# Editing a minibinder against a Geomicrobium GNAT-family acetyltransferase

Target acetyltransferase: MYDVVIIRDVKLQDLVSIINHKKQVLRENAAFMGRTLDEWKIDVSVETAWLRQHLQPGSCMFVAIYDGQVIGMLGFLRNERARYKHGGMMGMSIQEHFTGQGIGKKLLTEFLKWAEAEEGLEKVSLEVYASNKRAISLYDKFGFLEDARVEKLRKEADGSYVDDVHMSYFPKKLTVSNRQN

Starting 71-residue binder: MTEEERRFLEVMRKVFDEFMKENGLSGDFRDRIENDPSFATIIKVAFEIYLEGGDMQTAANNLRQYLKSQL

A model of the two together, with the target as the first chain:
């Protein structure tokens, strides 16, 4: 069963499958938060531009493929401004049916391998809902450290609040240890 | 419009026609899809896939996948 999920670099041809994946994740989140899909619509032009950003040098995206379809993804967008280009923002999503099967670990493994090799990249940042304990635990195990917590960052349509946790990873870039000679 | 682009669009139109026939779809489906701005974007992306070393079949598959998602 686990051998049928493939992890690879994203391609432009994945666009429609990525849009379908995002719709499925949003559908799952809307049901969980008491929202309906009627409150938002996916704009294909916006999603296309967003995908293209990940294809630029310094950025990346990995996709998890099951039966020819994207069922998970991890994207990283490098910051563009000169004082911030040493870092970027990461995001990951996996369809609920496929959670708990090690796919997030596989995506992170591939991404952090890329991040360690990527010239000039010194900081990977992410935001995650404080309530998402499983994701936070996974990021912690991969060496992400909490930077900040933002209370009541978002107010959902049902009136509830969501806190955000900010975490960072610092690629080691072949750091030389002091050997006492 | 280039001759290559025009021939590409003719193939995409045939793919759309075949998809409709295979799925028993009416002109209402075509009207809904073609009046959605997303369709123009999907066609543009399919053409770029074709130009960037993808073959016509890969571009056609991209369109079919989109149409299937609209059922």
């Amino acid at each position: 069963m686990y051998d049928v999920v493939i992890i690879r670099d994203v391609k432009l041809q994945d666009l429609v499958s990525i849009i379908n994946h995002k719709k499925q994740v949003l559908r799952e989140n809307a049901a969980f938060m008491g929202r309906t899909l009627d409150e938002w619509k996916i704009d294909v032009s916006v999603e296309t531009a967003w995908l293209r950003q990940h294809l630029q040098p310094g950025s990346c995206m990995f996709v998890a493929i099951y039966d020819g379809q994207v069922i998970g993804m991890l994207g990283f967008l490098r910051n563009e401004r000169a004082r911030y280009k040493h870092g970027g923002m990461m995001g990951m999503s996996i369809q609920e049916h496929f959670t708990g099967q090690g796919i997030g670990k596989k995506l992170l493994t591939e991404f952090l391998k890329w991040a360690e090799a990527e010239e000039g990249l010194e900081k990977v940042s992410l935001e995650v809902y404080a309530s998402n304990k499983r994701a936070i635990s996974l990021y912690d195990k991969f060496g992400f450290l909490e930077d900040a917590r933002v209370e009541k960052l978002r107010k959902e349509a049902d009136g509830s609040y969501v806190d955000d946790v900010h975490m960072s990873y610092f690629p080691k870039k072949l750091t030389v240890s002091n050997r006492q000679n | 419009m280039t001759e290559e682009e025009r021939r590409f669009l003719e193939v995409m139109r045939k793919v759309f026609d075949e998809f409709m026939k295979e799925n028993g779809l009416s002109g209402d489906f075509r009207d809904r899809i073609e009046n959605d701005p997303s369709f123009a974007t999907i066609i543009k992306v399919a053409f770029e896939i074709y130009l960037e070393g993808g073959d016509m079949q890969t571009a056609a598959n991209n369109l079919r996948q989109y149409l299937k998602s609209q059922l």

The target site combines nonpolar L12, L15, V16 and V44 with polar neighbours such as Q13, S45, R52 and Q69. The binder meets it with helices 3 and 4. Every structure and binding outcome here is computed, and none is measured.

## Step 1: T41L, N62S, Q65V

Q: What happens when T41L, N62S and Q65V replace three hydrogen-bonding residues?

A: The modelled interaction gets much weaker. The original side chains bond to the target's S45, Q13 backbone and Q69, respectively. The variant cannot be placed reliably, and no single edit can be blamed.

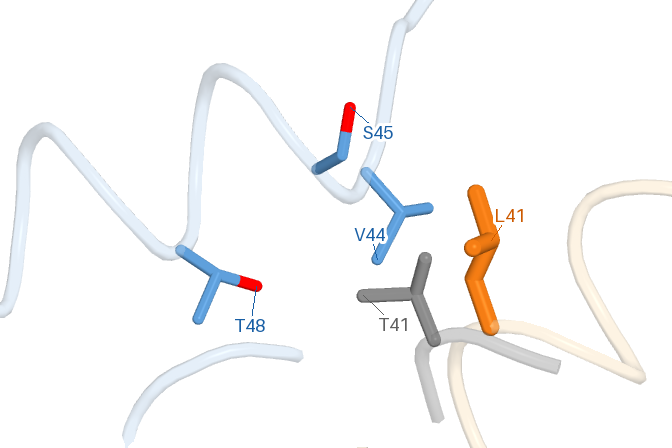
T41L beside target V44, S45 and T48, with the old side chain gray, the new one orange and target residues blue. Each close-up shows one of several predicted models, with close polar atoms joined by dashes; only those that persist from model to model count as bonds in the text.

## Step 2: S38Y

Q: How does S38Y, an aromatic edit in helix 3, fare?

A: It is expected to reduce affinity sharply. Serine rests against target V44, whereas tyrosine leaves the binding arrangement uncertain, perhaps because its ring is too bulky.

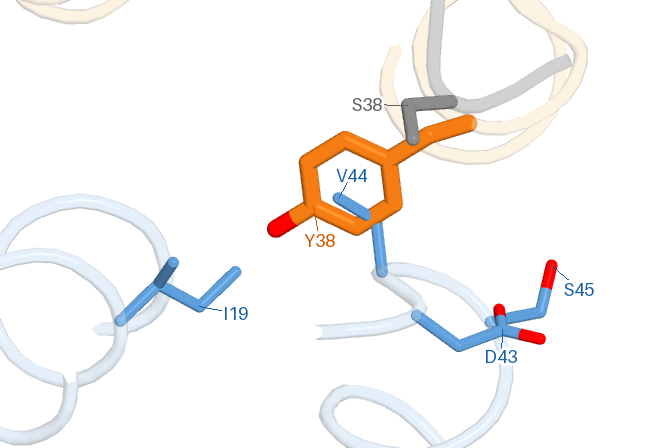
S38Y overlaid on the earlier pose, near target I19, D43, V44 and S45.

## Step 3: I49E, E52F, S69Q

Q: What do I49E, E52F and S69Q do together?

A: They greatly weaken the modelled interaction, and no convincing complex emerges. Binder I49 lies against target L12 and Q13, while the other two positions only graze the surface. Putting a charge beside leucine is a plausible cost.

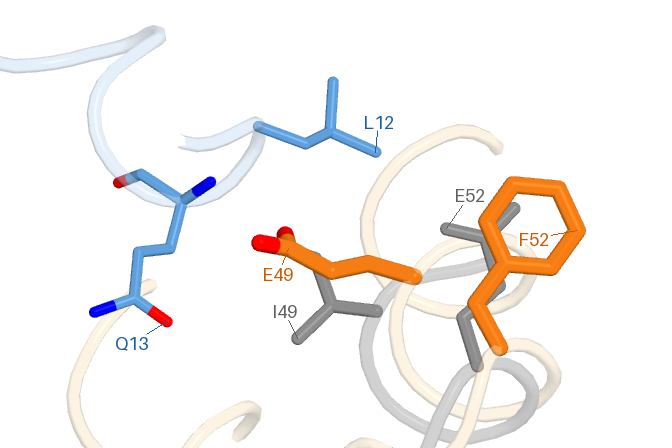
I49E and E52F overlaid on the earlier pose, near target L12 and Q13.

## Step 4: S38N

Q: What follows when S38N trades a hydroxyl for an amide?

A: The modelled interaction gets much stronger. Asparagine keeps the contact with target V44 and adds hydrogen bonds to the target backbone at I42 and V44. An amide can both donate and accept, which probably suits this exposed backbone. Binder T41 now touches target S45 without hydrogen bonding. S38N is carried forward in the best design so far.

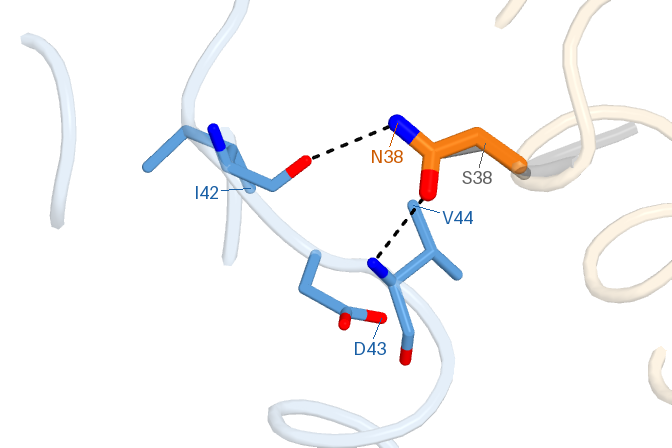
S38N beside target I42, D43 and V44.

## Step 5: Q65A, Y66H, S69N

Q: How does helix 4 respond to Q65A, Y66H and S69N?

A: The edits are expected to reduce affinity. Alanine loses target S17 and Q69, and histidine scarcely reaches target V16. A new hydrogen bond from binder N69 to target N20 apparently fails to compensate.

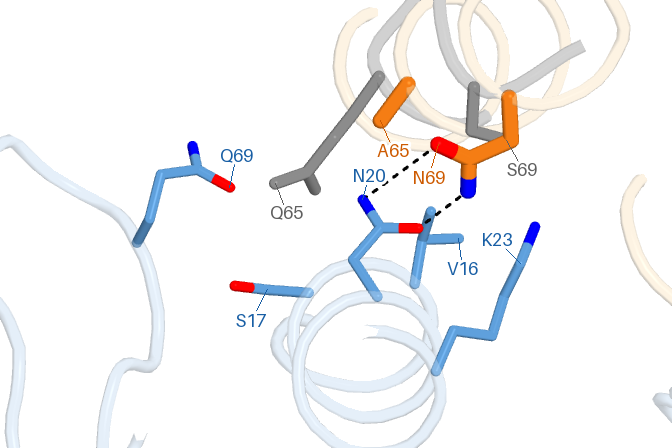
Q65A and S69N beside target V16, S17, N20, K23 and Q69.

## Step 6: N38Q, Q65A

Q: What comes of pairing N38Q with Q65A?

A: A much weaker modelled interaction results, with no dependable placement. Glutamine's extra carbon may move the amide out of register with the target backbone, though Q65A could contribute too.

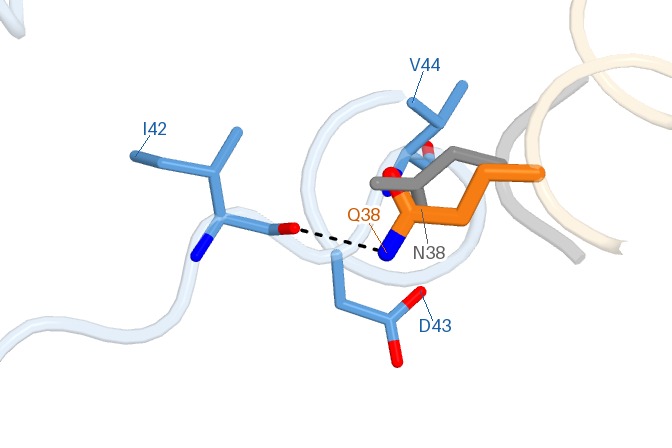
N38Q beside target I42, D43 and V44.

## Step 7: R32Q, N38Q, Y66N

Q: And if N38Q comes with R32Q and Y66N?

A: Predicted affinity again falls steeply, and the docking is uncertain. Binder R32 has no lasting target contact, so suspicion falls on losing N38's backbone bonds or Y66's contact with target V16.

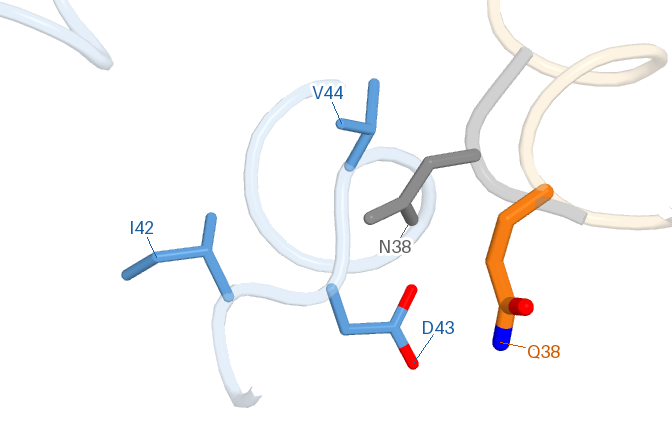
N38Q overlaid on the earlier pose, near target I42, D43 and V44.

## Step 8: V45I, E52R, N62G

Q: Where do V45I, E52R and N62G take the design?

A: The modelled interaction gets far weaker, without a clear binding mode. Isoleucine may crowd target L12 and L15, which binder V45 touches. Glycine removes the side chain that bonds to target Q13's backbone and may also loosen helix 4.

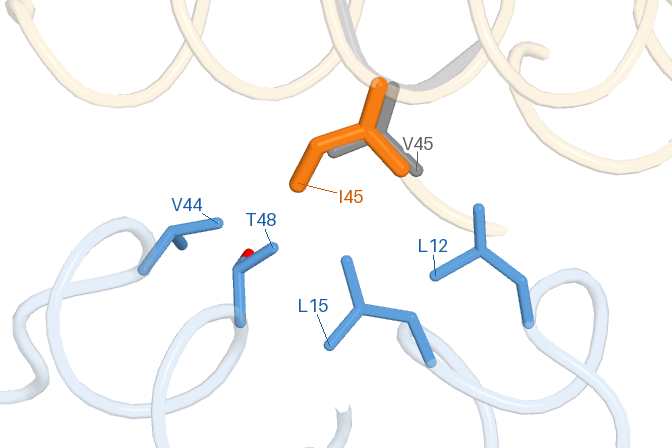
V45I overlaid on the earlier pose, near target L12, L15, V44 and T48.

## Step 9: E48W, Q70S

Q: What is the effect of E48W with Q70S?

A: The pair is expected to reduce affinity greatly and yields no trustworthy complex. Binder E48 forms a salt bridge with target R52, which tryptophan cannot reproduce. That is the likelier cause, since binder Q70 makes no regular contact.

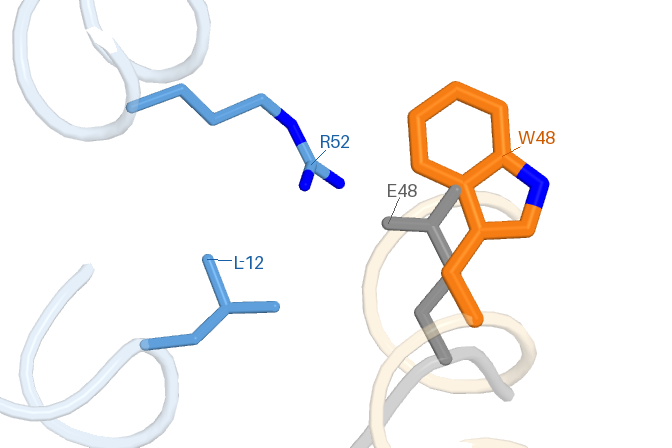
E48W overlaid on the earlier pose, near target L12 and R52.

## Step 10: N38R, T41I, Q70N

Q: How do N38R, T41I and Q70N perform?

A: The modelled interaction becomes much weaker, and its geometry is unresolved. Binder positions 38 and 41 both adjoin target V44, so enlarging them may cause crowding as well as sacrificing asparagine's bonds.

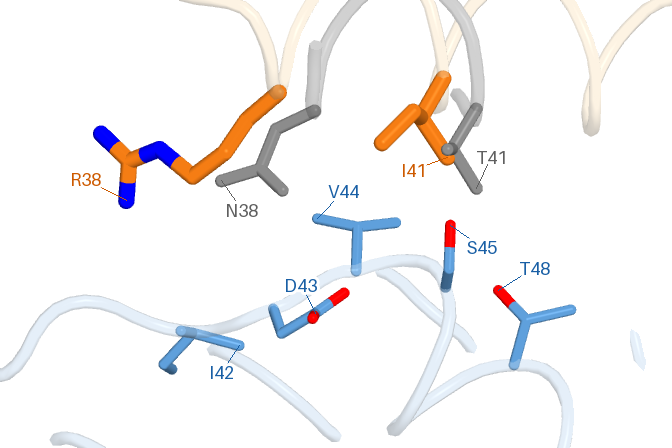
N38R and T41I beside target I42, D43, V44, S45 and T48.

## Step 11: Q65R

Q: What does Q65R do on its own?

A: It is expected to reduce affinity. Arginine still touches target V16 and S17, but hydrogen bonds to the backbone of target G68 instead of to Q69. These similar contacts do not clearly explain the decline.

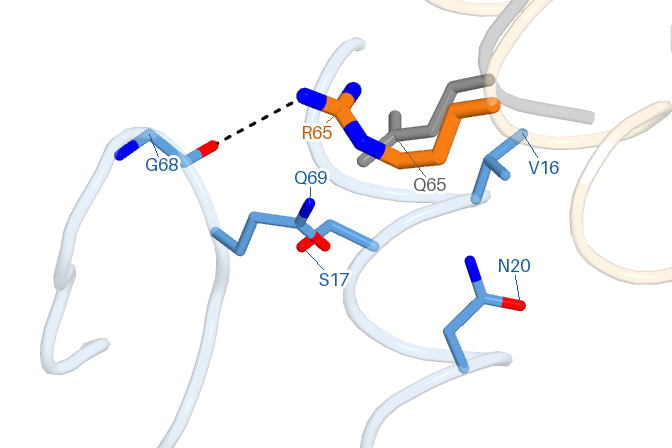
Q65R beside target V16, S17, N20, G68 and Q69.

## Step 12: N38F, T58S, Y66F

Q: What changes with N38F, T58S and Y66F?

A: The modelled interaction weakens markedly, leaving the binder's position in doubt. Phenylalanine at 38 cannot make asparagine's side-chain hydrogen bonds. The other edits trim groups from residues facing target Q13 and V16, and may add to the loss.

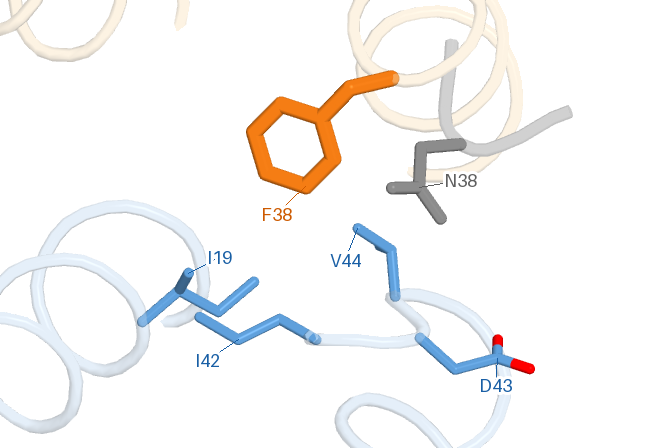
N38F beside target I19, I42, D43 and V44.

## Step 13: N38E, I42L, E48N

Q: How does helix 3 take N38E, I42L and E48N?

A: Expected affinity drops a long way, and no reliable fit appears. Glutamate at 38 may be repelled by target D43, I42L reshapes a contact with target V44, and E48N removes the charge that pairs with target R52.

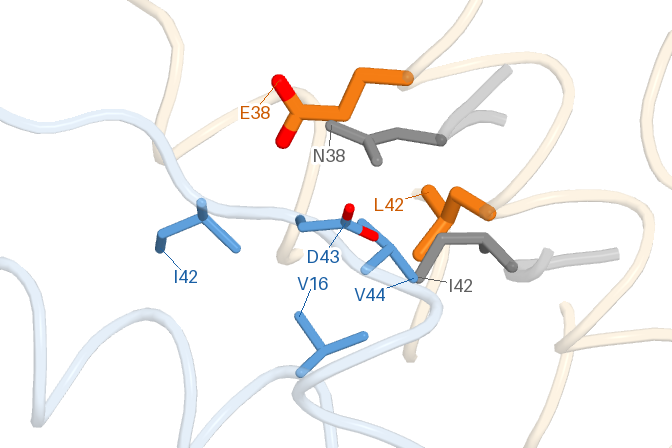
N38E and I42L beside target V16, I42, D43 and V44.

## Step 14: T58I, Q65L, Y66W

Q: What happens when T58I, Q65L and Y66W make helix 4 more hydrophobic?

A: Together they are expected to enhance affinity. Isoleucine keeps the contact with target Q13, and tryptophan that with target V16. Leucine lies against target V16, S17 and Q69, giving up glutamine's hydrogen bond, and binder V45 gains contact with target T48. Better burial around V16 may be responsible, though no edit is isolated. All three join the best design so far.

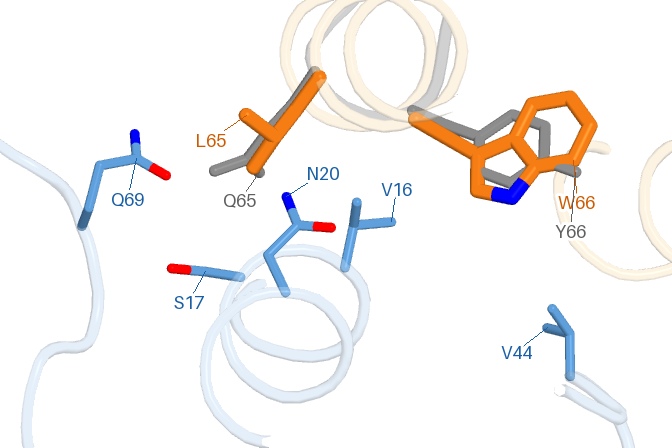
Q65L and Y66W beside target V16, S17, N20, V44 and Q69.

## Step 15: F39Y

Q: Does the hydroxyl added by F39Y matter?

A: The modelled interaction stays about the same. Neither ring engages the target consistently, and binder V45 loses its contact with target T48 at no evident cost. The edit is not kept.

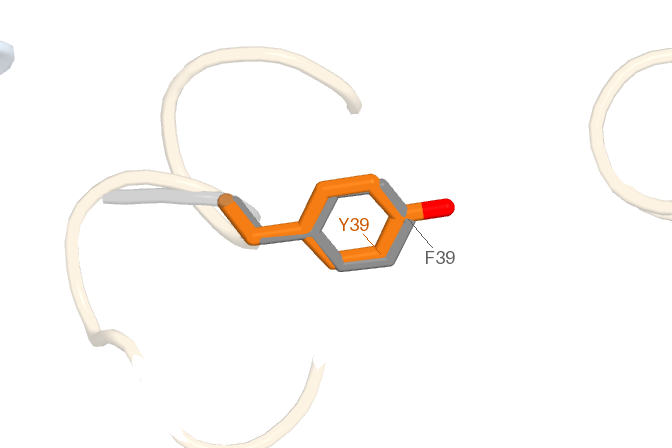
F39Y, with no target residue close enough to be drawn.

## Step 16: T41V, I49V

Q: What do two valines, T41V and I49V, bring?

A: The modelled interaction gets stronger, and both are kept. Binder V41 still meets target V44 and S45, and V49 still meets target L12 and Q13, while binder V45 loses target T48. The contacts do not explain the gain. Possibly a methyl suits position 41 once threonine's hydroxyl no longer bonds to S45, but either edit could be responsible.

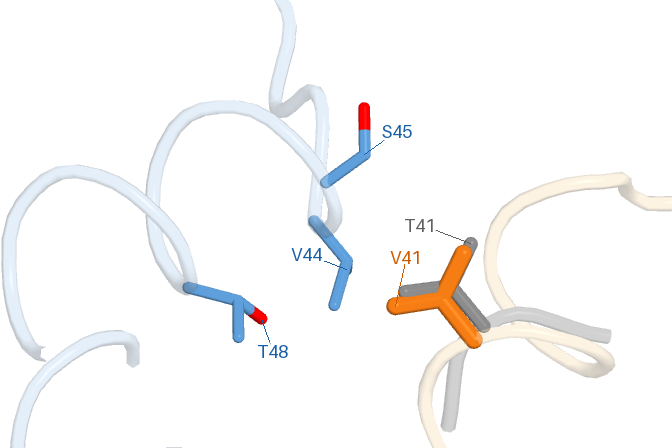
T41V beside target V44, S45 and T48.

## The resulting design

The overall best design carries S38N, T41V, I49V, T58I, Q65L and Y66W. Its interface is confidently predicted, and its modelled interaction is much stronger than the starting binder's.

Final sequence: MTEEERRFLEVMRKVFDEFMKENGLSGDFRDRIENDPNFAVIIKVAFEVYLEGGDMQIAANNLRLWLKSQL

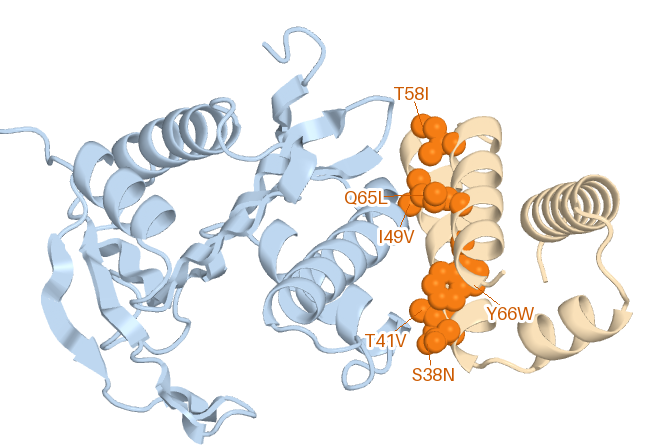
The final complex, with the target pale blue, the binder pale orange and side chains that differ from the start as orange spheres.

## What this target wants from a binder

The predictions most clearly favor asparagine at binder position 38, bonding to the target backbone at I42 and V44. They also favor compact nonpolar residues along helix 3 (V41, I42, V45 and V49) against target V44, L12 and L15. On helix 4, hydrophobic I58, L65 and W66 are favored as a group, covering target Q13 and V16.

Binder E48 and N62 appear worth keeping for their polar links to target R52 and the Q13 backbone, although each is only ever changed alongside other residues.

The predictions disfavor tyrosine at binder position 38 and arginine at 65. Less certainly, because the edits come in combinations, they argue against other side chains larger than asparagine at 38, extra bulk at 41 or 45, a negative charge at 49, and small replacements at 65 or 66.